The target is a carrier domain-containing protein from a Gemmatimonadota bacterium, possibly just one domain of it. The site, approached here by a nanobody, spans part of a helix and the loop that follows.

Target sequence: MERSELLKLALETLADYDTMMPSGPPDTLDEATVLFGPEGVFDSIGLVSFIAELEEAVNDEARAEITIADERALSAEKSPFRSLGALVDHVADRLGDG

Starting nanobody: QVQLVESGGGLVQAGGSLRLSCAASGSVDDIYRSGWYRQAPGKERELVAAIRIRDSSIYYADSVKGRFTISRDNAKNTVYLQMNSLKPEDTAVYYCAAITSRGFRRYWGQGTQVTVSS

Modelled complex:
């Protein structure tokens, strides 16, 4: 998958998850959208649900079997969940490993 | 650039019905998802119902399931919320919203007041 296609898929998935955003959705969703933490759109439950849905969508589209939130990602010094753009880069790296 | 105009709000007795309308203009072909939010005094805005334009997939909040129906008239670029069996706790300002597939920006109407008296 090209990164632009992956970003579009991630944005569509994120837009469908506004019900899981405790403070409501921001007016604009883009690569800079903070997913988790003080300015994040999700709490932990919302983040886990979003990641699971994105994982399924990516694996279906790319015909892959990647895991987005594995032990390496959870222990990383820079969290791939800090922003949508970081998450997309992380997913692209996982797809490249396969 | 999407403009949304709500109509149909008002005062109604508990058990009654109202039908809200949301007319869209501007770049309406870009709309990915349209929906209705509400905000009661002292509460946060919550999503009530939504429809994804591509496949007409529908979401309802648990608090309105079975009582409210969202629908769309493609020819008029208008989304409706039929509200039946209204309760005092449904009292809120109702906002139409749409998110576009280009830029993933959410647009809001100005809101319409719905007041349900007991």

Residues are numbered sequentially along each chain, not by an antibody scheme. Every structure here is modelled, and every statement about binding is a prediction from those models, not a measurement. Each step mutates the template, the best design so far.

## Position 104

What does Phe104→Val do in the nanobody's CDR3? Predicted binding is weaker. The phenylalanine packs against the target's Leu11, Glu12, Ala15 and Leu29, and shares a backbone hydrogen bond with Leu29. Valine yields no reliable pose, probably because it is too short to cover this patch.

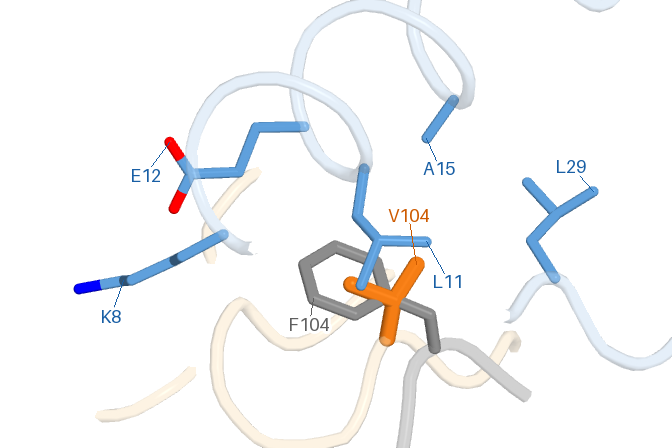
Phe104→Val, old side chain gray and new orange, with the target's Lys8, Leu11, Glu12, Ala15 and Leu29 in blue. The close-ups each come from a single predicted structure, whose polar contacts are dashed; some don't hold up in repeat predictions, and the text doesn't count them.

## Position 105

And next door, Arg105→Thr? Predicted affinity increases. Arginine only grazes the target's Asp27 and Thr28, whereas threonine hydrogen-bonds to Thr28. A short polar side chain seems better matched to this loop, and the mutation enters the template.

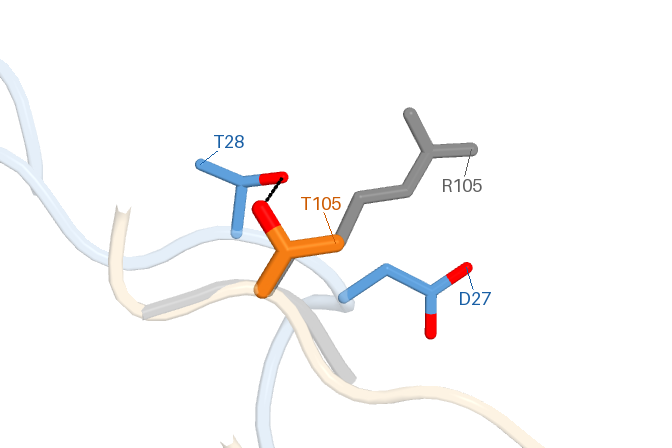
Arg105→Thr beside target Asp27 and Thr28.

## Position 32

How does Tyr32→Ser fare in CDR1? The modelled interface deteriorates sharply. Tyrosine lies against the target's Glu12, Ala15 and Asp16, hydrogen-bonding to Asp16 and the Glu12 backbone. Serine gives no dependable pose: it keeps a hydroxyl, but presumably lacks the ring's reach and packing surface.

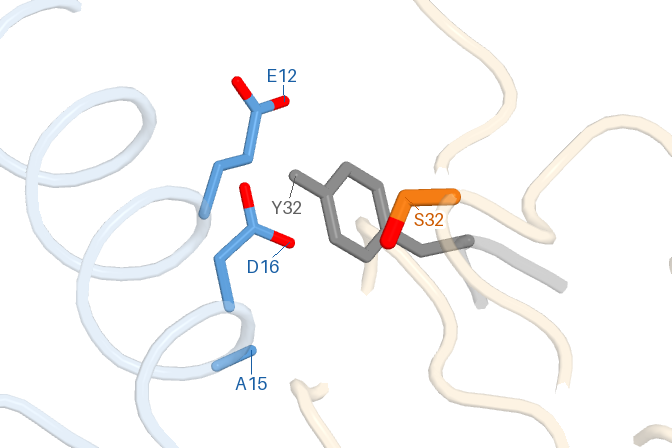
Tyr32→Ser with target Glu12, Ala15 and Asp16.

## Positions 33, 105 and 106

What if Arg33→Lys, Thr105→Gly and Arg106→Gly come together? Predicted binding is far weaker, and the placement becomes uncertain. In the template, both arginines form salt bridges to the target's Asp18, Arg33 also engages Asp16 and the Ala15 backbone, and Thr105 bonds to Thr28. Much polar anchoring is disturbed at once, so no single mutation can be blamed.

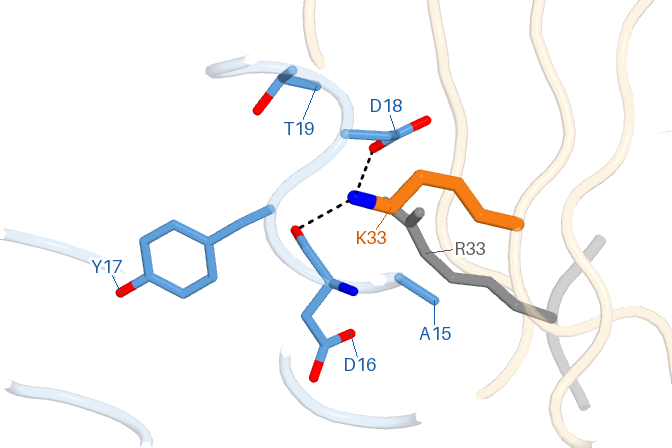
Arg33→Lys with target Ala15, Asp16, Tyr17, Asp18 and Thr19.

## Position 99

What comes of Ile99→Met in CDR3? Predicted affinity decreases steeply. Isoleucine rests against the target's Leu29, while the methionine variant has no convincing pose. Both are hydrophobic, so isoleucine's compact, branched shape may be what matters.

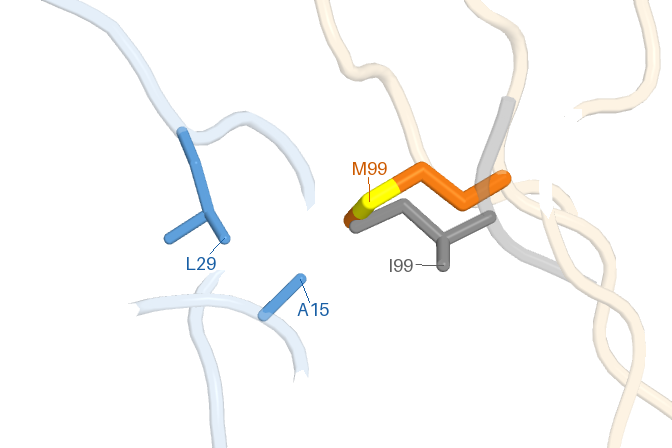
Ile99→Met near target Ala15 and Leu29.

## Positions 32, 99 and 105

How about Tyr32→Thr, Ile99→Pro and Thr105→Leu? The predicted effect is strongly negative, with no trustworthy pose. The original residues contact the target's helix, Leu29 and Thr28, respectively. Threonine has no ring, proline constrains the backbone and leucine has no hydroxyl; any of these could contribute.

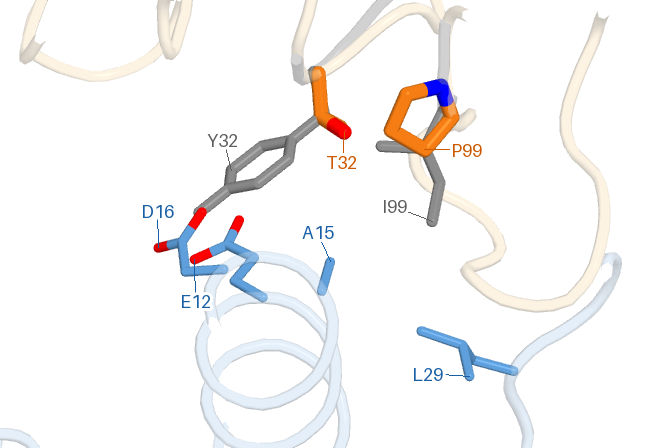
Tyr32→Thr and Ile99→Pro, laid onto the template's pose, with target Glu12, Ala15, Asp16 and Leu29.

## Position 103

What happens with Gly103→Tyr in CDR3? The design is predicted to bind more weakly. Either residue merely brushes the target's Thr28 and Leu29, but the nanobody's framework Trp108 loses its hydrogen bond to target Asp27. The ring may unsettle CDR3 while gaining no packing in return.

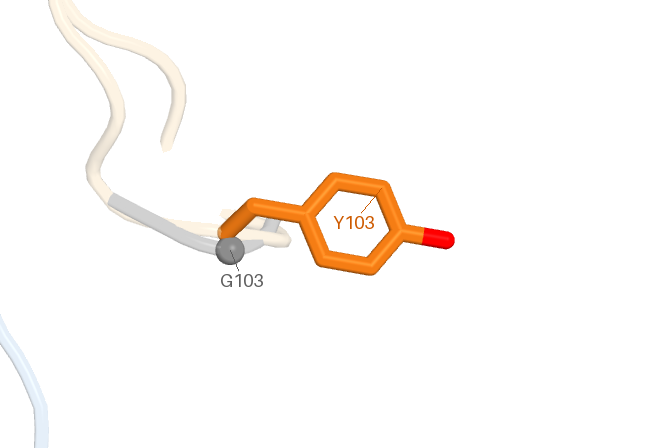
Gly103→Tyr, with no target residue close enough to draw.

## Positions 32, 104 and 106

Where do Tyr32→His, Phe104→Arg and Arg106→Ile lead? The modelled interface deteriorates badly, and no pose is credible. The mutations replace both rings lying on the target's helix and remove a charged partner of its Asp18. Burying arginine beside target Leu11 and Leu29 could be costly too, though the effects cannot be separated.

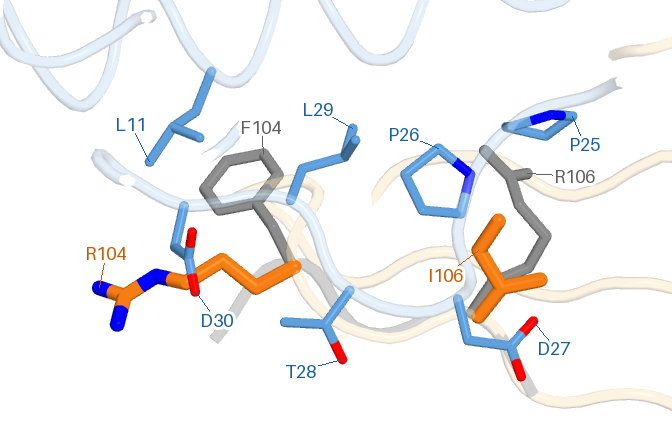
Phe104→Arg and Arg106→Ile, laid onto the template's pose, with target Leu11 and the stretch from Pro25 to Asp30.

## Position 99 again

What about the small, polar option, Ile99→Ser? Predicted binding is much weaker, again without a settled pose. Serine offers little to replace isoleucine's packing on target Leu29. Together with methionine, it suggests that this position needs both hydrophobicity and a particular shape.

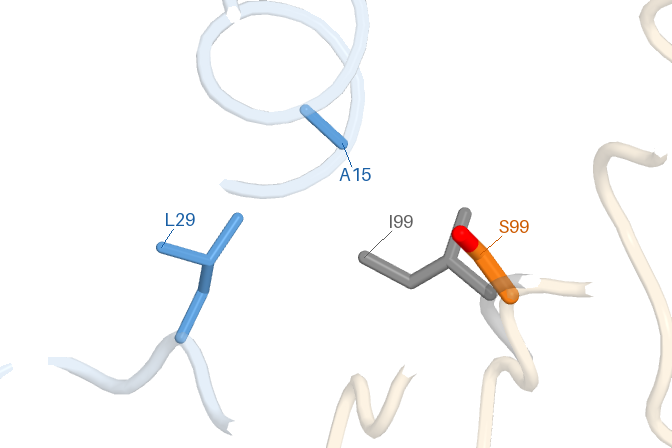
Ile99→Ser near target Ala15 and Leu29.

## Position 104 again

What does Phe104→Trp bring? The modelled interface improves. Tryptophan keeps the packing on the target's Leu11, Glu12 and Leu29 and the backbone bond to Leu29. It also reaches Ala15, which phenylalanine does not in the current template. The broader ring probably fills this patch better, and it is carried forward.

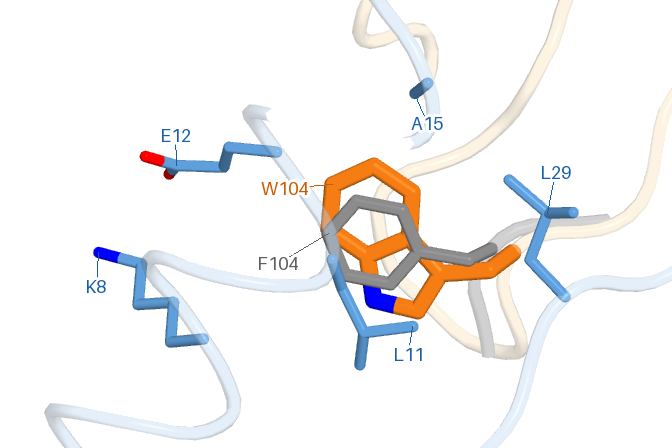
Phe104→Trp with target Lys8, Leu11, Glu12, Ala15 and Leu29.

## Positions 33, 104 and 106

How do Arg33→Tyr, Trp104→His and Arg106→Tyr fare as a set? Predicted affinity decreases greatly, and the pose is unresolved. Neither tyrosine can replace a salt bridge to target Asp18, and histidine offers the hydrophobic patch a smaller, more polar ring. Either kind of loss might be responsible.

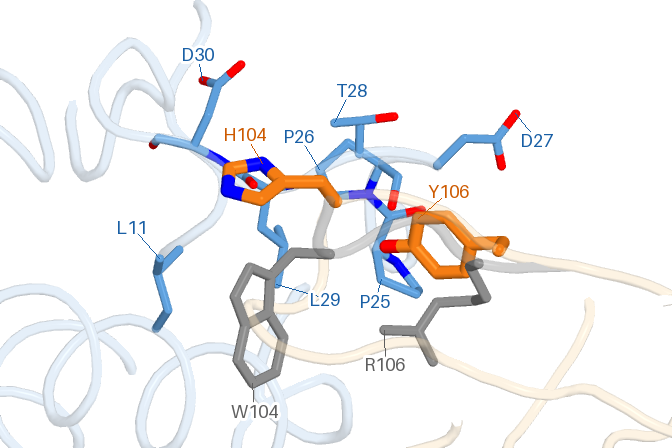
Trp104→His and Arg106→Tyr, laid onto the template's pose, with target Leu11 and the stretch from Pro25 to Asp30.

## Position 106

What does Arg106→Leu do alone? The predicted effect is negative. Leucine preserves the packing on the target's Pro25 and Asp27 and the backbone bond to Asp27, and the nanobody's Tyr37 gains contact with Pro25. But the salt bridge to target Asp18 is gone, suggesting that arginine's charge matters beyond its packing.

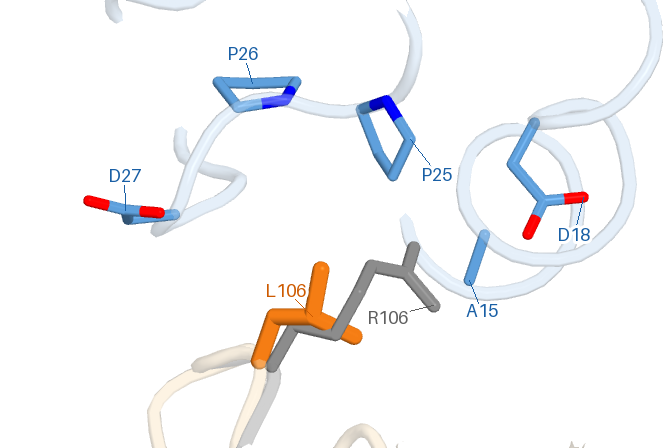
Arg106→Leu with target Ala15, Asp18, Pro25, Pro26 and Asp27.

## Positions 30, 102 and 103

And Asp30→Ser in CDR1, with Arg102→Glu and Gly103→Asn in CDR3? This design is predicted to bind more tightly, and all three join the template. Nanobody positions 30 and 102 have no lasting target contact before or after, and Asn103, like glycine, only skims the target's Thr28 and Leu29. The contacts neither explain the gain nor single out a mutation.

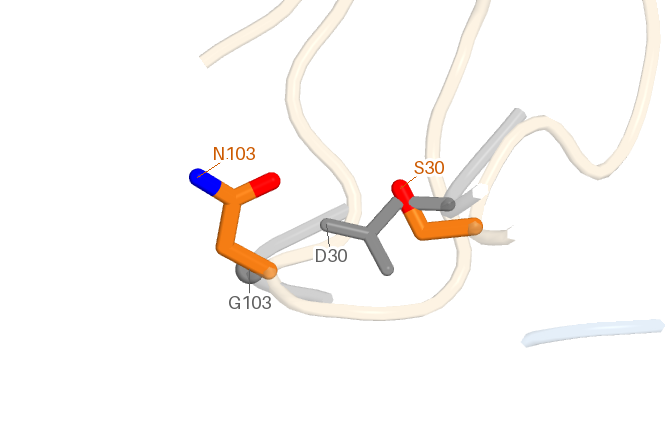
Gly103→Asn and Asp30→Ser, with no target residue near enough to show.

## Position 52

What follows from Arg52→Leu in CDR2? Predicted affinity decreases. Arginine forms a salt bridge with the target's Asp16, which leucine hardly reaches, and the nanobody's Tyr37 also loses its hydrogen bond to target Asp18. This acidic stretch appears to favor a positive partner.

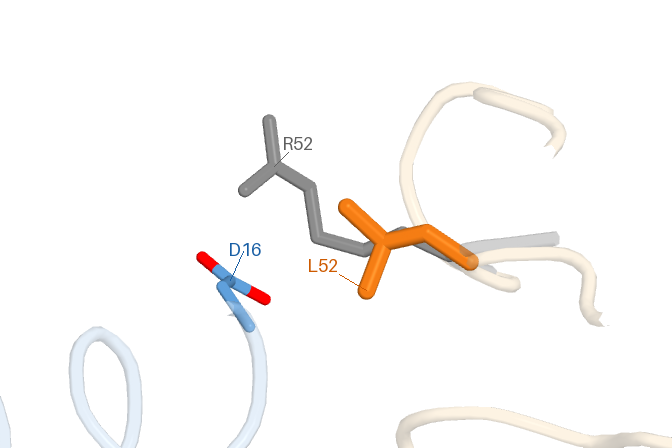
Arg52→Leu beside target Asp16.

## Positions 52, 59 and 104

What of Arg52→Asn, Tyr59→Trp and Trp104→Phe together? Predicted binding is far weaker. The salt bridge to target Asp16 becomes a hydrogen bond, Trp59 packs on target Thr19 as tyrosine did, and Phe104 misses target Ala15. Elsewhere, the nanobody's Arg33, Tyr37 and Leu47 lose their contacts with the target's Ala15 backbone, Asp18 and Thr19, respectively. The loosening is widespread and cannot be pinned on one mutation.

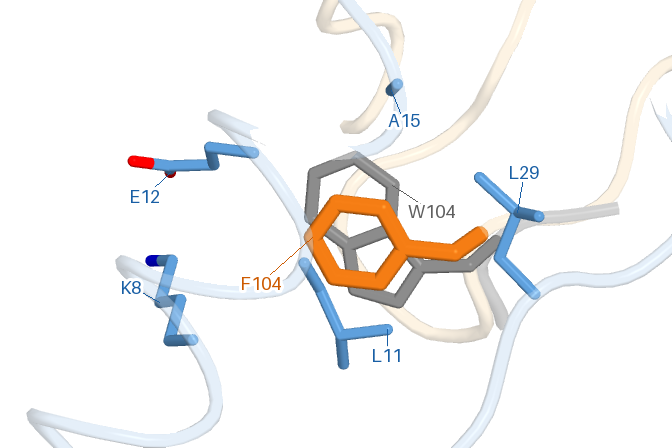
Trp104→Phe with target Lys8, Leu11, Glu12, Ala15 and Leu29.

## Position 53

How does the design respond to Ile53→Ser in CDR2? Predicted affinity is essentially unchanged. Neither side chain holds a contact with the target, which probably explains the indifference. The template keeps isoleucine.

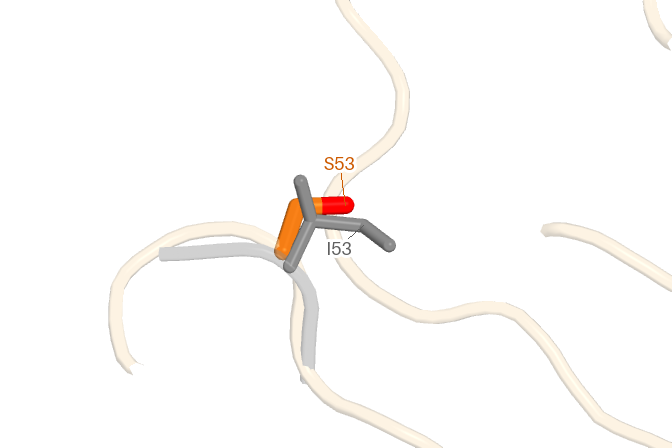
Ile53→Ser, with no target residue within drawing range.

## Position 29

What does Asp29→Ser do in the nanobody's CDR1? The predicted effect is about neutral. Neither residue consistently touches the target, so this charge seems to matter little despite the acidic site. Aspartate stays.

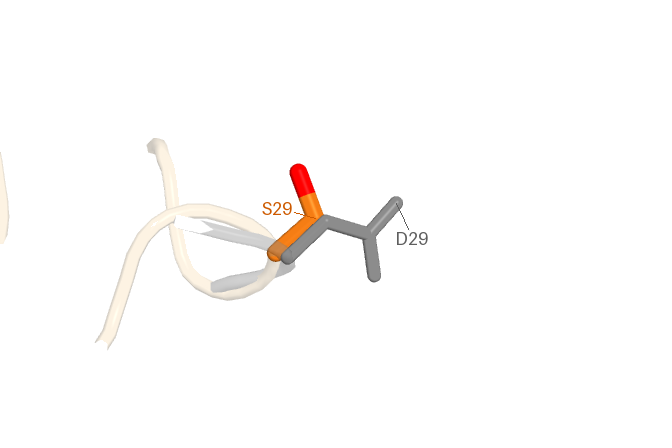
Asp29→Ser, with no target residue close enough to appear.

## What the target wants

The best design carries Asp30→Ser, Arg102→Glu, Gly103→Asn, Phe104→Trp and Arg105→Thr. It is predicted to bind far more tightly than the starting nanobody, although its modelled interface is only moderately certain.

Final nanobody: QVQLVESGGGLVQAGGSLRLSCAASGSVDSIYRSGWYRQAPGKERELVAAIRIRDSSIYYADSVKGRFTISRDNAKNTVYLQMNSLKPEDTAVYYCAAITSENWTRYWGQGTQVTVSS

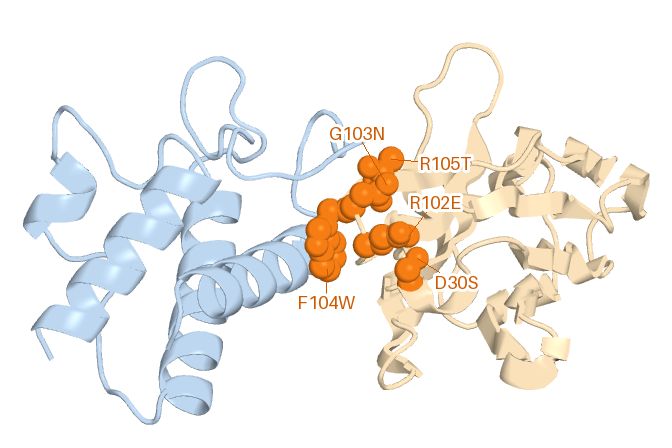
The final complex, target pale blue and nanobody pale orange, with side chains that differ from the start as orange spheres.

The predictions favor a large aromatic at nanobody position 104, tryptophan above all, covering the target's Leu11, Glu12, Ala15 and Leu29. They also favor Ile99 against Leu29, Tyr32 along the helix, and a short hydrogen-bonding threonine at 105 facing Thr28.

Around that core, the target's acids are met by nanobody arginines: Arg52 at Asp16, Arg33 and Arg106 at Asp18, and Arg54 at Glu12. Single mutations support Arg52 and Arg106, while Arg33 changes only in combinations and Arg54 is untested. The nanobody's Tyr37 adds a hydrogen bond to Asp18, its Leu47 and Tyr59 pack on Thr19, and its CDR3 backbone pairs with the target's at Asp27 and Leu29.

The predictions argue against shrinking the rings at nanobody positions 32 and 104, swapping Ile99 for methionine or serine, trading salt-bridging arginines for leucine, and placing a bulky tyrosine at 103. Its positions 29 and 53 tolerate serine, with no predicted gain.